# Editing an antibody against a GAG-pre-integrase domain-containing protein

The target is a GAG-pre-integrase domain-containing protein from Dothideomycetes.

Target sequence: MVVLEVIEPKYKSDSKWLKDAGYDGMPQFMISYGLKFPEDIDEAKKLIDGFREEQQAEFEAKYKRNTTDPKVIEAAMLWHRRMGHMNYHAVKELPQHSTGMDVDFSKLNVNDLPACSACSSAGMNPFEET

Starting antibody Fv, numbered sequentially along each chain: VH: QVQLVQSGAEVKKPGSSVKVSCKASGYNFSTSSMHWVRQAPGQGLEWMGWIIALYDLTQYNEKFKGRVTITADKSTSTAYMELSSLRSEDTAVYYCARFGGHTAYWGQGTTVTVSS VL: DIQMTQSPSSLSASVGDRVTITCKASQNIYEDLAWYQQKPGKAPKSLISSASILQSGVPSRFSGSGSGTDFTLTISSLQPEDFATYFCQQDNGEPYTFGQGTKVEIK

Here is the predicted structure of the unmutated complex.
Amino acid sequence: MVVLEVIEPKYKSDSKWLKDAGYDGMPQFMISYGLKFPEDIDEAKKLIDGFREEQQAEFEAKYKRNTTDPKVIEAAMLWHRRMGHMNYHAVKELPQHSTGMDVDFSKLNVNDLPACSACSSAGMNPFEET
Amino acid sequence: QVQLVQSGAEVKKPGSSVKVSCKASGYNFSTSSMHWVRQAPGQGLEWMGWIIALYDLTQYNEKFKGRVTITADKSTSTAYMELSSLRSEDTAVYYCARFGGHTAYWGQGTTVTVSS
Amino acid sequence: DIQMTQSPSSLSASVGDRVTITCKASQNIYEDLAWYQQKPGKAPKSLISSASILQSGVPSRFSGSGSGTDFTLTISSLQPEDFATYFCQQDNGEPYTFGQGTKVEIK
């Protein structure tokens, strides 16, 4: 079982970014782009920054939409409950970090999700990230 | 199935050298990094360096630079670590390891004993 | 070099106990922290990558948390096979460094 990571692209370290992309580390990444280790490390870091920015822009575009399909809301609430009342931001990230999940949260705006009565009763706020 | 199989235990005298092998299978050996890590009796783990075999690219922990040489043979998918000018403090279990993506795989370890 | 300090160095616990082990980095390592389990005479085994990502085949009773400089490994209900030594390792920067280990023993 794989535990999902909820870190936005812009907050990933270079090491985390490389691991998520399937690289052993900076030297292997650099070699795959024709860069010389260690001479071209600054260029490699700029390349990773560029990828991180692109991924962050995609992340924000998906989460900035004003309209959420009621069926997507229903699915998100189901997964919130299944995952032990996981905060709504983490629920939205589940499909990105998991294989085998058959849901599309790309149009989900977390602020469109309803308050959860069980969370309120427990003194929890599912809209807060931690 | 990633496997790392190391050579057998060695007993060495101070001032000599030891060369430990690590045969890899189950992944693309030549394009992946192979690390060497040691553990003295009752002590923690200590990273020694790595190699990417395709380009004979190495990086060493400064502590061992000058005494350690890491090499690889792509045709046999085997990495080697040679430590020279051995001292009693070099008595340890030596591991090869692949730290790939989010997963680490370790060899079974090779005990090197340095005694006079 | 980035120093990794584990606490405690050893602990005694019973089957079923919740066990918490901490690891502190001498500088910000973001989430670049792995946890390993090691039994006597055996190589280390990966448990957790990037502070919180559980490795395939590792029981769900193991979990990791933290970022920056302070990290925690938790075993929610200790099992007989969990009596071992646990190490943290940072891979934010070379040289990669390990904590000194935490030995978990039977009470």

All structures and binding effects here are computed rather than measured, and may be mistaken.

## Light-chain CDR1 and heavy-chain CDR2

What does light-chain Tyr30Ile do to the starting design, our first reference?

Result: Predicted affinity is essentially unchanged, so the reference stays. Isoleucine rests against target Ser13 as tyrosine does, suggesting that this contact needs no aromatic ring.

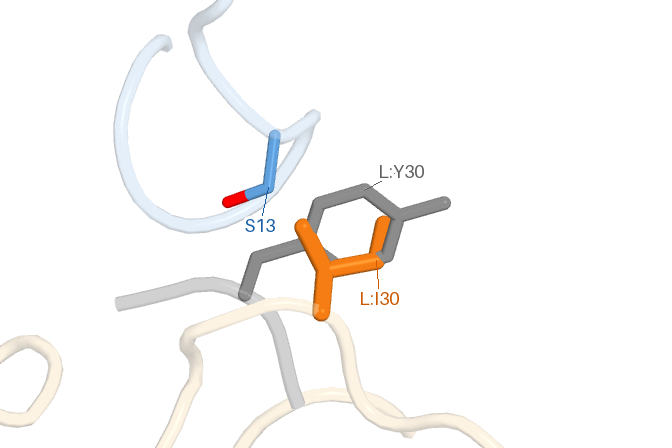
Light-chain Tyr30Ile beside target Ser13, with the old side chain gray, the new one orange and the target blue. Each close-up shows one of several predicted models, with close polar atoms joined by dashes; a bond that most other predictions lack is treated as absent in the text.

How does heavy-chain Ile52Thr/light-chain Leu54Thr fare?

Result: The pair is computed to be about neutral and is not kept. Heavy-chain Ile52 touches target Pro27, Gln28 and Ile31, whereas the smaller threonine retains only Pro27. Nearby heavy-chain Leu54 picks up target Ile31, perhaps compensating. Light-chain position 54 makes no lasting contact in either form.

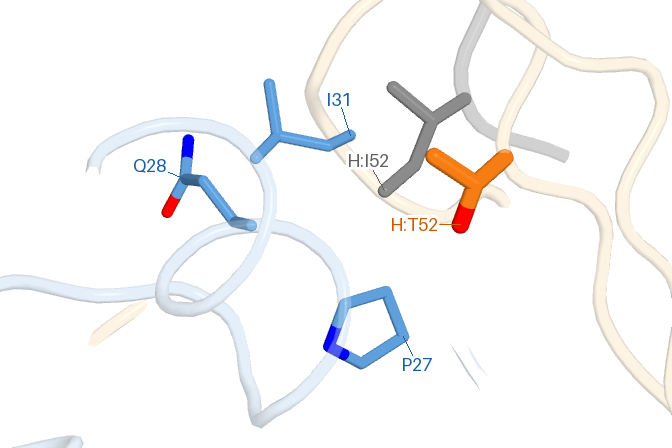
Heavy-chain Ile52Thr with target Pro27, Gln28 and Ile31.

## Around target Lys19 and Asp24

What follows from heavy-chain Ser32Asp/light-chain Asp91Ser, which adds one acid and removes another?

Result: Predicted affinity decreases sharply, and no reliable pose emerges. In the reference, light-chain Asp91 in CDR3 forms a salt bridge with target Lys19, which serine cannot do. Heavy-chain Ser32 in CDR1 grazes target Asp24 and Gln28, so an aspartate there might meet repulsion. Either edit could be responsible.

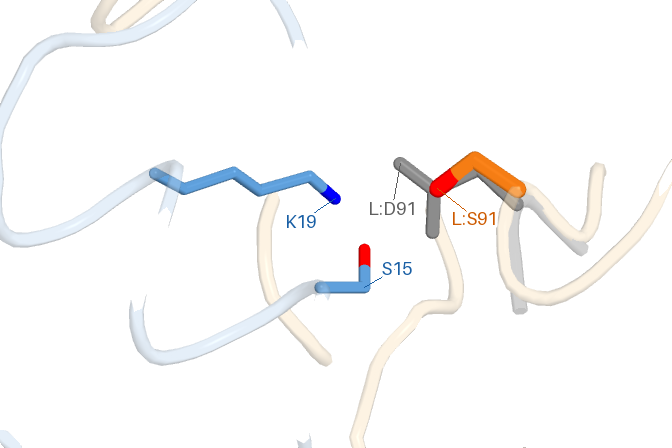
Light-chain Asp91Ser, laid onto the reference pose, with target Ser15 and Lys19.

What if light-chain Asp91Glu lengthens that acid instead?

Result: Predicted affinity holds about level, and the reference stands. Glutamate preserves the backbone hydrogen bond to target Ser15 and the salt bridge to target Lys19, and also packs against that lysine. The position appears to accept either length of acid.

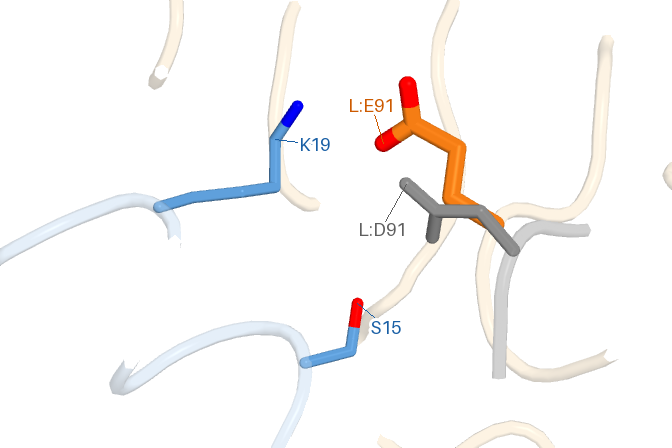
Light-chain Asp91Glu with target Ser15 and Lys19.

What comes of heavy-chain Ser32Gly/Gly101Leu?

Result: This trial is computed to be unfavorable, with an uncertain pose. In the reference, heavy-chain Gly101 in CDR3 hydrogen-bonds to target Tyr23, backbone to backbone. Leucine might crowd that close approach, while glycine at position 32 might loosen CDR1; the effects cannot be separated.

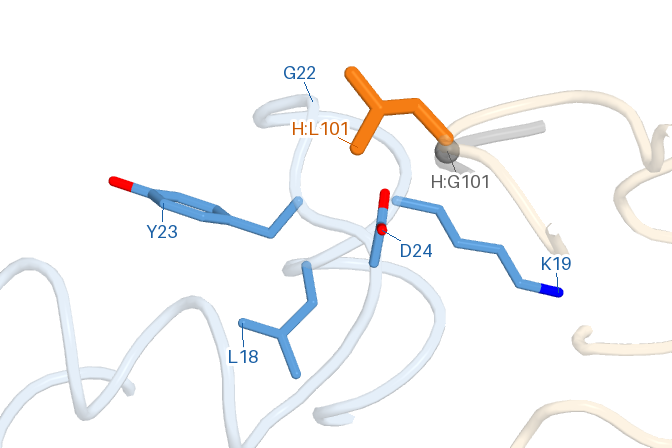
Heavy-chain Gly101Leu, laid onto the reference pose, near target Lys19, Gly22, Tyr23 and Asp24.

## Light-chain CDR2 and the heavy-chain loops

Where does heavy-chain Phe99Met/light-chain Ser50Asn take the design?

Result: Predicted affinity decreases. In the reference, heavy-chain Phe99 only brushes target Asp24, and light-chain Ser50 sits against target Lys16. The variant cannot be placed with confidence, so its contacts offer no explanation.

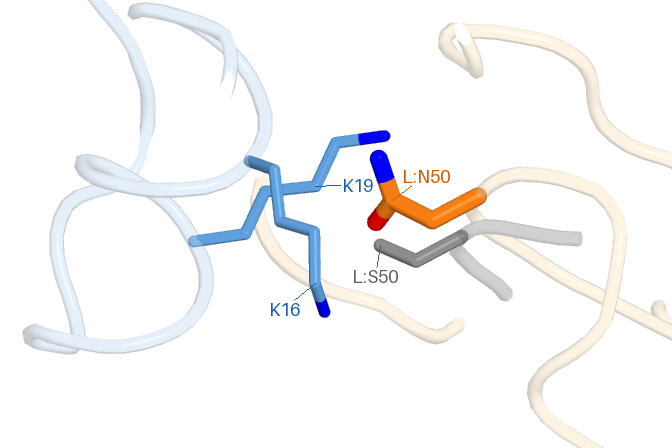
Light-chain Ser50Asn with target Lys16 and Lys19.

And what of heavy-chain Phe99Leu/light-chain Ser50Thr at the same positions?

Result: This pair is also computed to be unfavorable, again without a dependable pose. The phenylalanine ring may support the shape of heavy-chain CDR3, or the space beside target Lys16 may suit only a small residue.

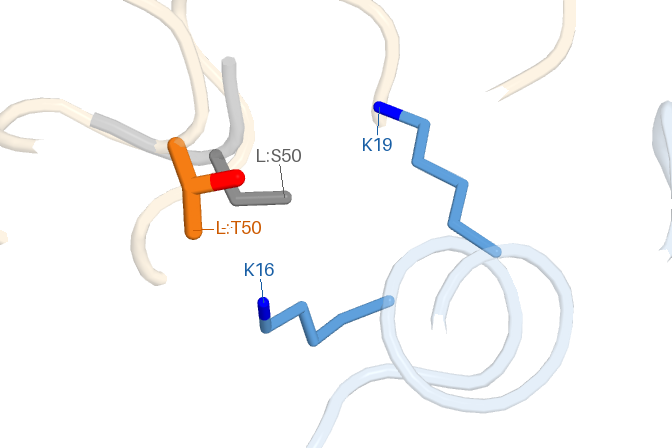
Light-chain Ser50Thr with target Lys16 and Lys19.

How does the interface respond to heavy-chain Tyr55Phe/light-chain Ile53Gln?

Result: Predicted affinity decreases, and the pose is unresolved. Heavy-chain Tyr55, which lies against target Ile31 in the reference, loses its hydroxyl. Light-chain Ile53, which scarcely reaches target Lys16, turns polar. These contacts do not explain the decline.

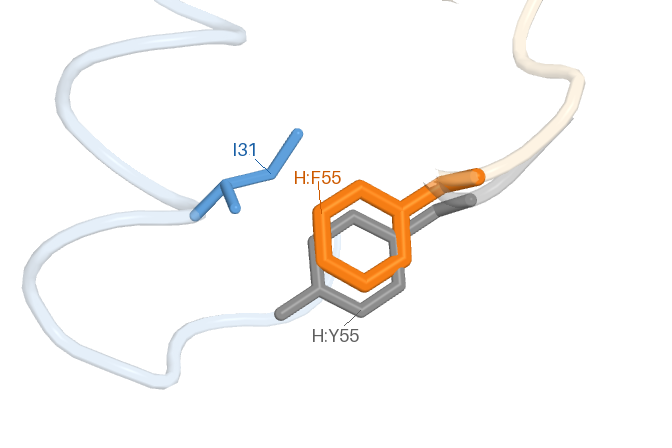
Heavy-chain Tyr55Phe with target Ile31.

## The CDR1 loops

What happens with heavy-chain Ser33Val/light-chain Tyr30Ile?

Result: Predicted affinity increases, and both edits enter the reference. Heavy-chain Val33 keeps the backbone hydrogen bond to target Asp24 but trades serine's side-chain hydrogen bond for packing against that residue. Light-chain Ile30 still meets target Ser13. Because Tyr30Ile alone is neutral, valine probably supplies the gain, perhaps by filling space better than serine.

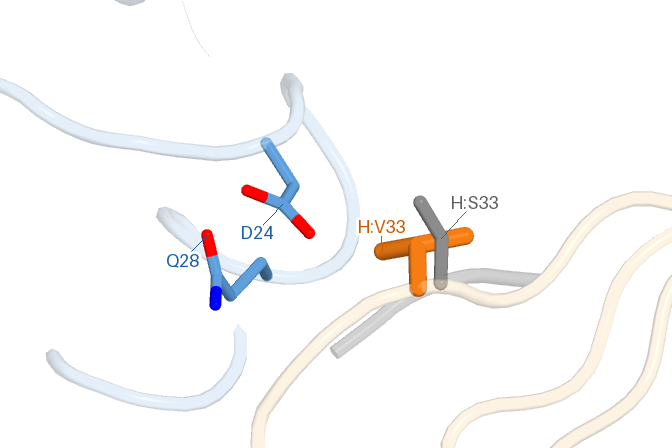
Heavy-chain Ser33Val with target Asp24 and Gln28.

## From target Lys16 to Asp24

What does light-chain Ser50Trp do on its own?

Result: It is computed to be strongly unfavorable. Serine fits against target Lys16, while the tryptophan variant finds no reliable pose. Crowding is a plausible cause, consistent with the earlier trials carrying asparagine or threonine here.

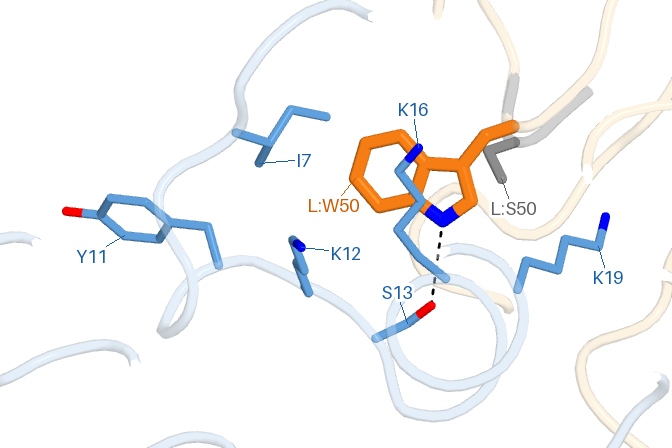
Light-chain Ser50Trp among target Ile7, Tyr11, Lys12, Ser13, Lys16 and Lys19.

What if heavy-chain Gly100Asn/Gly101Ser gives both CDR3 glycines polar side chains?

Result: Predicted affinity decreases steeply. Like the glycines, the new residues merely skim the target, Asn100 at Lys19 and Asp24, and Ser101 at Lys19. Light-chain Ser50 loses its packing against target Lys16, and light-chain Asp91 loses a hydrogen bond to target Ser15. A reshaped loop may be disturbing the neighboring chain's fit.

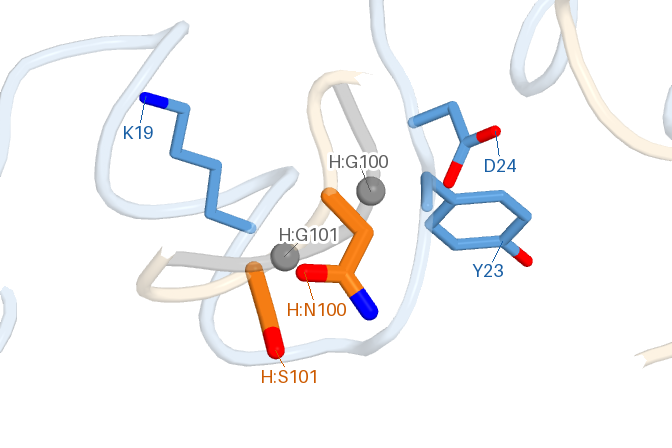
Heavy-chain Gly100Asn/Gly101Ser with target Lys19, Tyr23 and Asp24.

## Heavy-chain CDR2 and CDR3

How does heavy-chain Leu57Trp compare with the reference?

Result: The edit is computed to be favorable and is carried forward. Leucine touches only target Ile31, whereas tryptophan spreads across target Pro27, Ile31, Lys36 and Phe37. Heavy-chain Ile52 and Leu54 also gain contact with target Ile31. The broad ring likely covers this largely hydrophobic patch more fully.

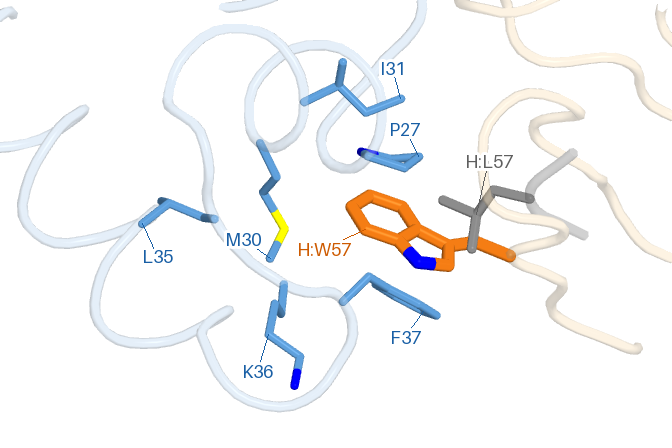
Heavy-chain Leu57Trp with target Pro27, Met30, Ile31, Leu35, Lys36 and Phe37.

What is the effect of adding a positive charge through heavy-chain Gly101Arg?

Result: Predicted affinity decreases. Arginine lies along target Lys19 and forms a salt bridge with target Asp20, but glycine's backbone bond to target Tyr23 disappears. Heavy-chain His102 also loses its own contacts with target Lys19 and Asp20. The new bridge apparently displaces more than it adds.

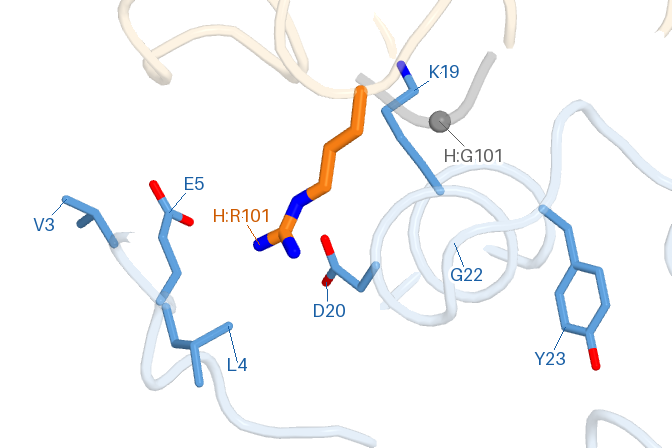
Heavy-chain Gly101Arg near target Lys19, Asp20, Gly22 and Tyr23.

What should we expect from heavy-chain Ile52Thr/Gly100His?

Result: Predicted affinity increases, making this the new reference. Heavy-chain His100 hydrogen-bonds to target Asp24, which glycine hardly reaches. Heavy-chain Thr52 keeps target Pro27 and Ile31 but gives up Gln28. The earlier neutral trial containing Ile52Thr hints that histidine matters more, but that background differs and neither edit is tested alone.

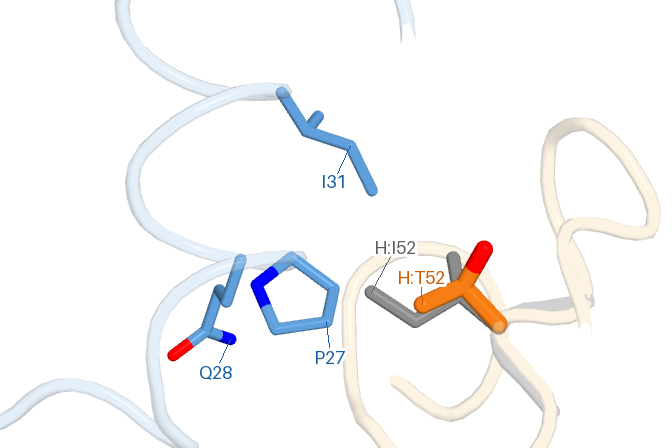
Heavy-chain Ile52Thr with target Pro27, Gln28 and Ile31.

## The light chain at target Ser13 and Lys16

What do the conservative light-chain edits Asp32Asn/Ser50Thr bring?

Result: Together they are computed to be unfavorable. Position 32 still hydrogen-bonds to target Ser13, and position 50 still touches target Lys16, so these contacts leave the outcome unexplained. Lost negative charge near the target's lysines or threonine's extra bulk could matter, as could heavy-chain Thr52 losing contact with target Pro27.

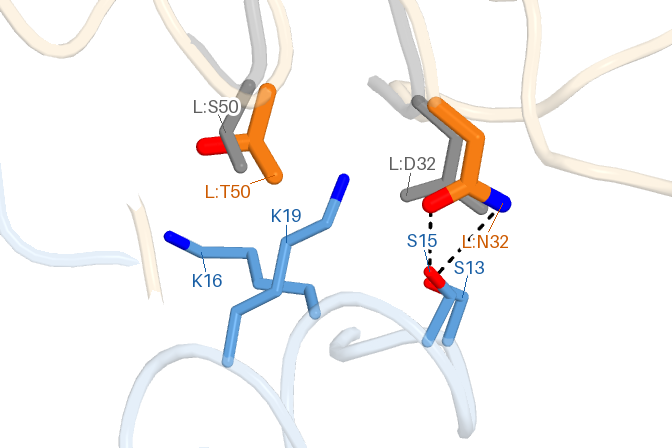
Light-chain Asp32Asn/Ser50Thr with target Ser13, Ser15, Lys16 and Lys19.

## The heavy chain from target Asp24 to Phe37

How does heavy-chain Ser32Tyr turn out?

Result: Predicted affinity decreases. Tyrosine presses against target Asp24 and Gln28, which serine only grazes, but heavy-chain Thr31 loses its backbone hydrogen bond to target Gln28. The added packing may not repay that loss.

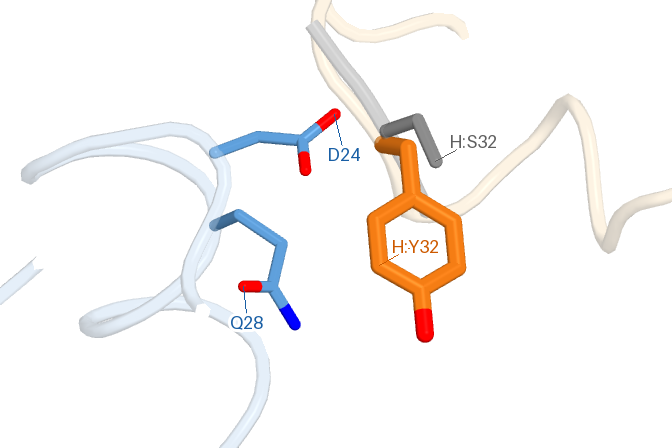
Heavy-chain Ser32Tyr with target Asp24 and Gln28.

What happens when heavy-chain Trp57Leu/His100Gly restores two starting residues?

Result: The pair is computed to be strongly unfavorable. Leucine retains only target Phe37 from tryptophan's broad patch, and glycine loses the hydrogen bond to target Asp24. Both losses plausibly contribute, though their shares are unknown.

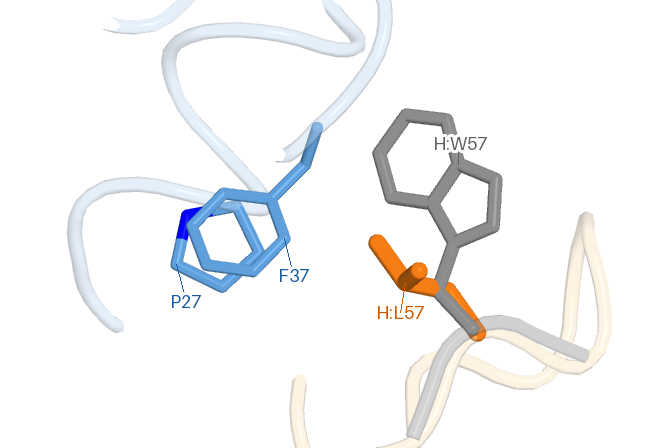
Heavy-chain Trp57Leu with target Pro27 and Phe37, the old binder laid onto the new pose.

## The whole interface

The best design carries heavy-chain Ser33Val/Ile52Thr/Leu57Trp/Gly100His and light-chain Tyr30Ile. Its predicted affinity is far above that of the start, and its interface is modelled with confidence.

Final sequence: VH: QVQLVQSGAEVKKPGSSVKVSCKASGYNFSTSVMHWVRQAPGQGLEWMGWITALYDWTQYNEKFKGRVTITADKSTSTAYMELSSLRSEDTAVYYCARFHGHTAYWGQGTTVTVSS VL: DIQMTQSPSSLSASVGDRVTITCKASQNIIEDLAWYQQKPGKAPKSLISSASILQSGVPSRFSGSGSGTDFTLTISSLQPEDFATYFCQQDNGEPYTFGQGTKVEIK

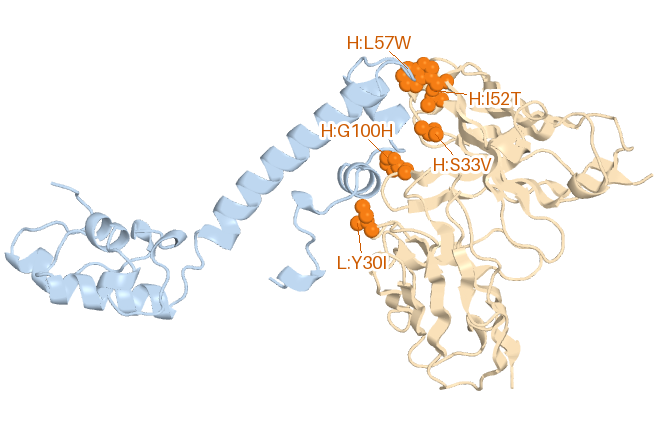
The final complex, with the target pale blue, the binder pale orange and side chains that differ from the start as orange spheres.

What, then, does this target want? On the heavy chain, the predictions favor a large aromatic at position 57, joining Trp50, Thr52 and Tyr55 over the target's hydrophobic patch of Pro27, Met30, Ile31 and Phe37. Around target Asp24, they favor compact packing from heavy-chain Val33, a salt bridge from Arg98 and probably a hydrogen bond from His100. On the light chain, they favor keeping an acid at position 91 opposite target Lys19, while position 30 accepts tyrosine or isoleucine.

The predictions also favor keeping light-chain Ser50 and heavy-chain Ser32 and Gly101, since every variant altering them fares worse, including a bulky replacement made alone at each. They argue against adding side-chain contacts at the expense of the backbone hydrogen bonds to target Tyr23 and Gln28.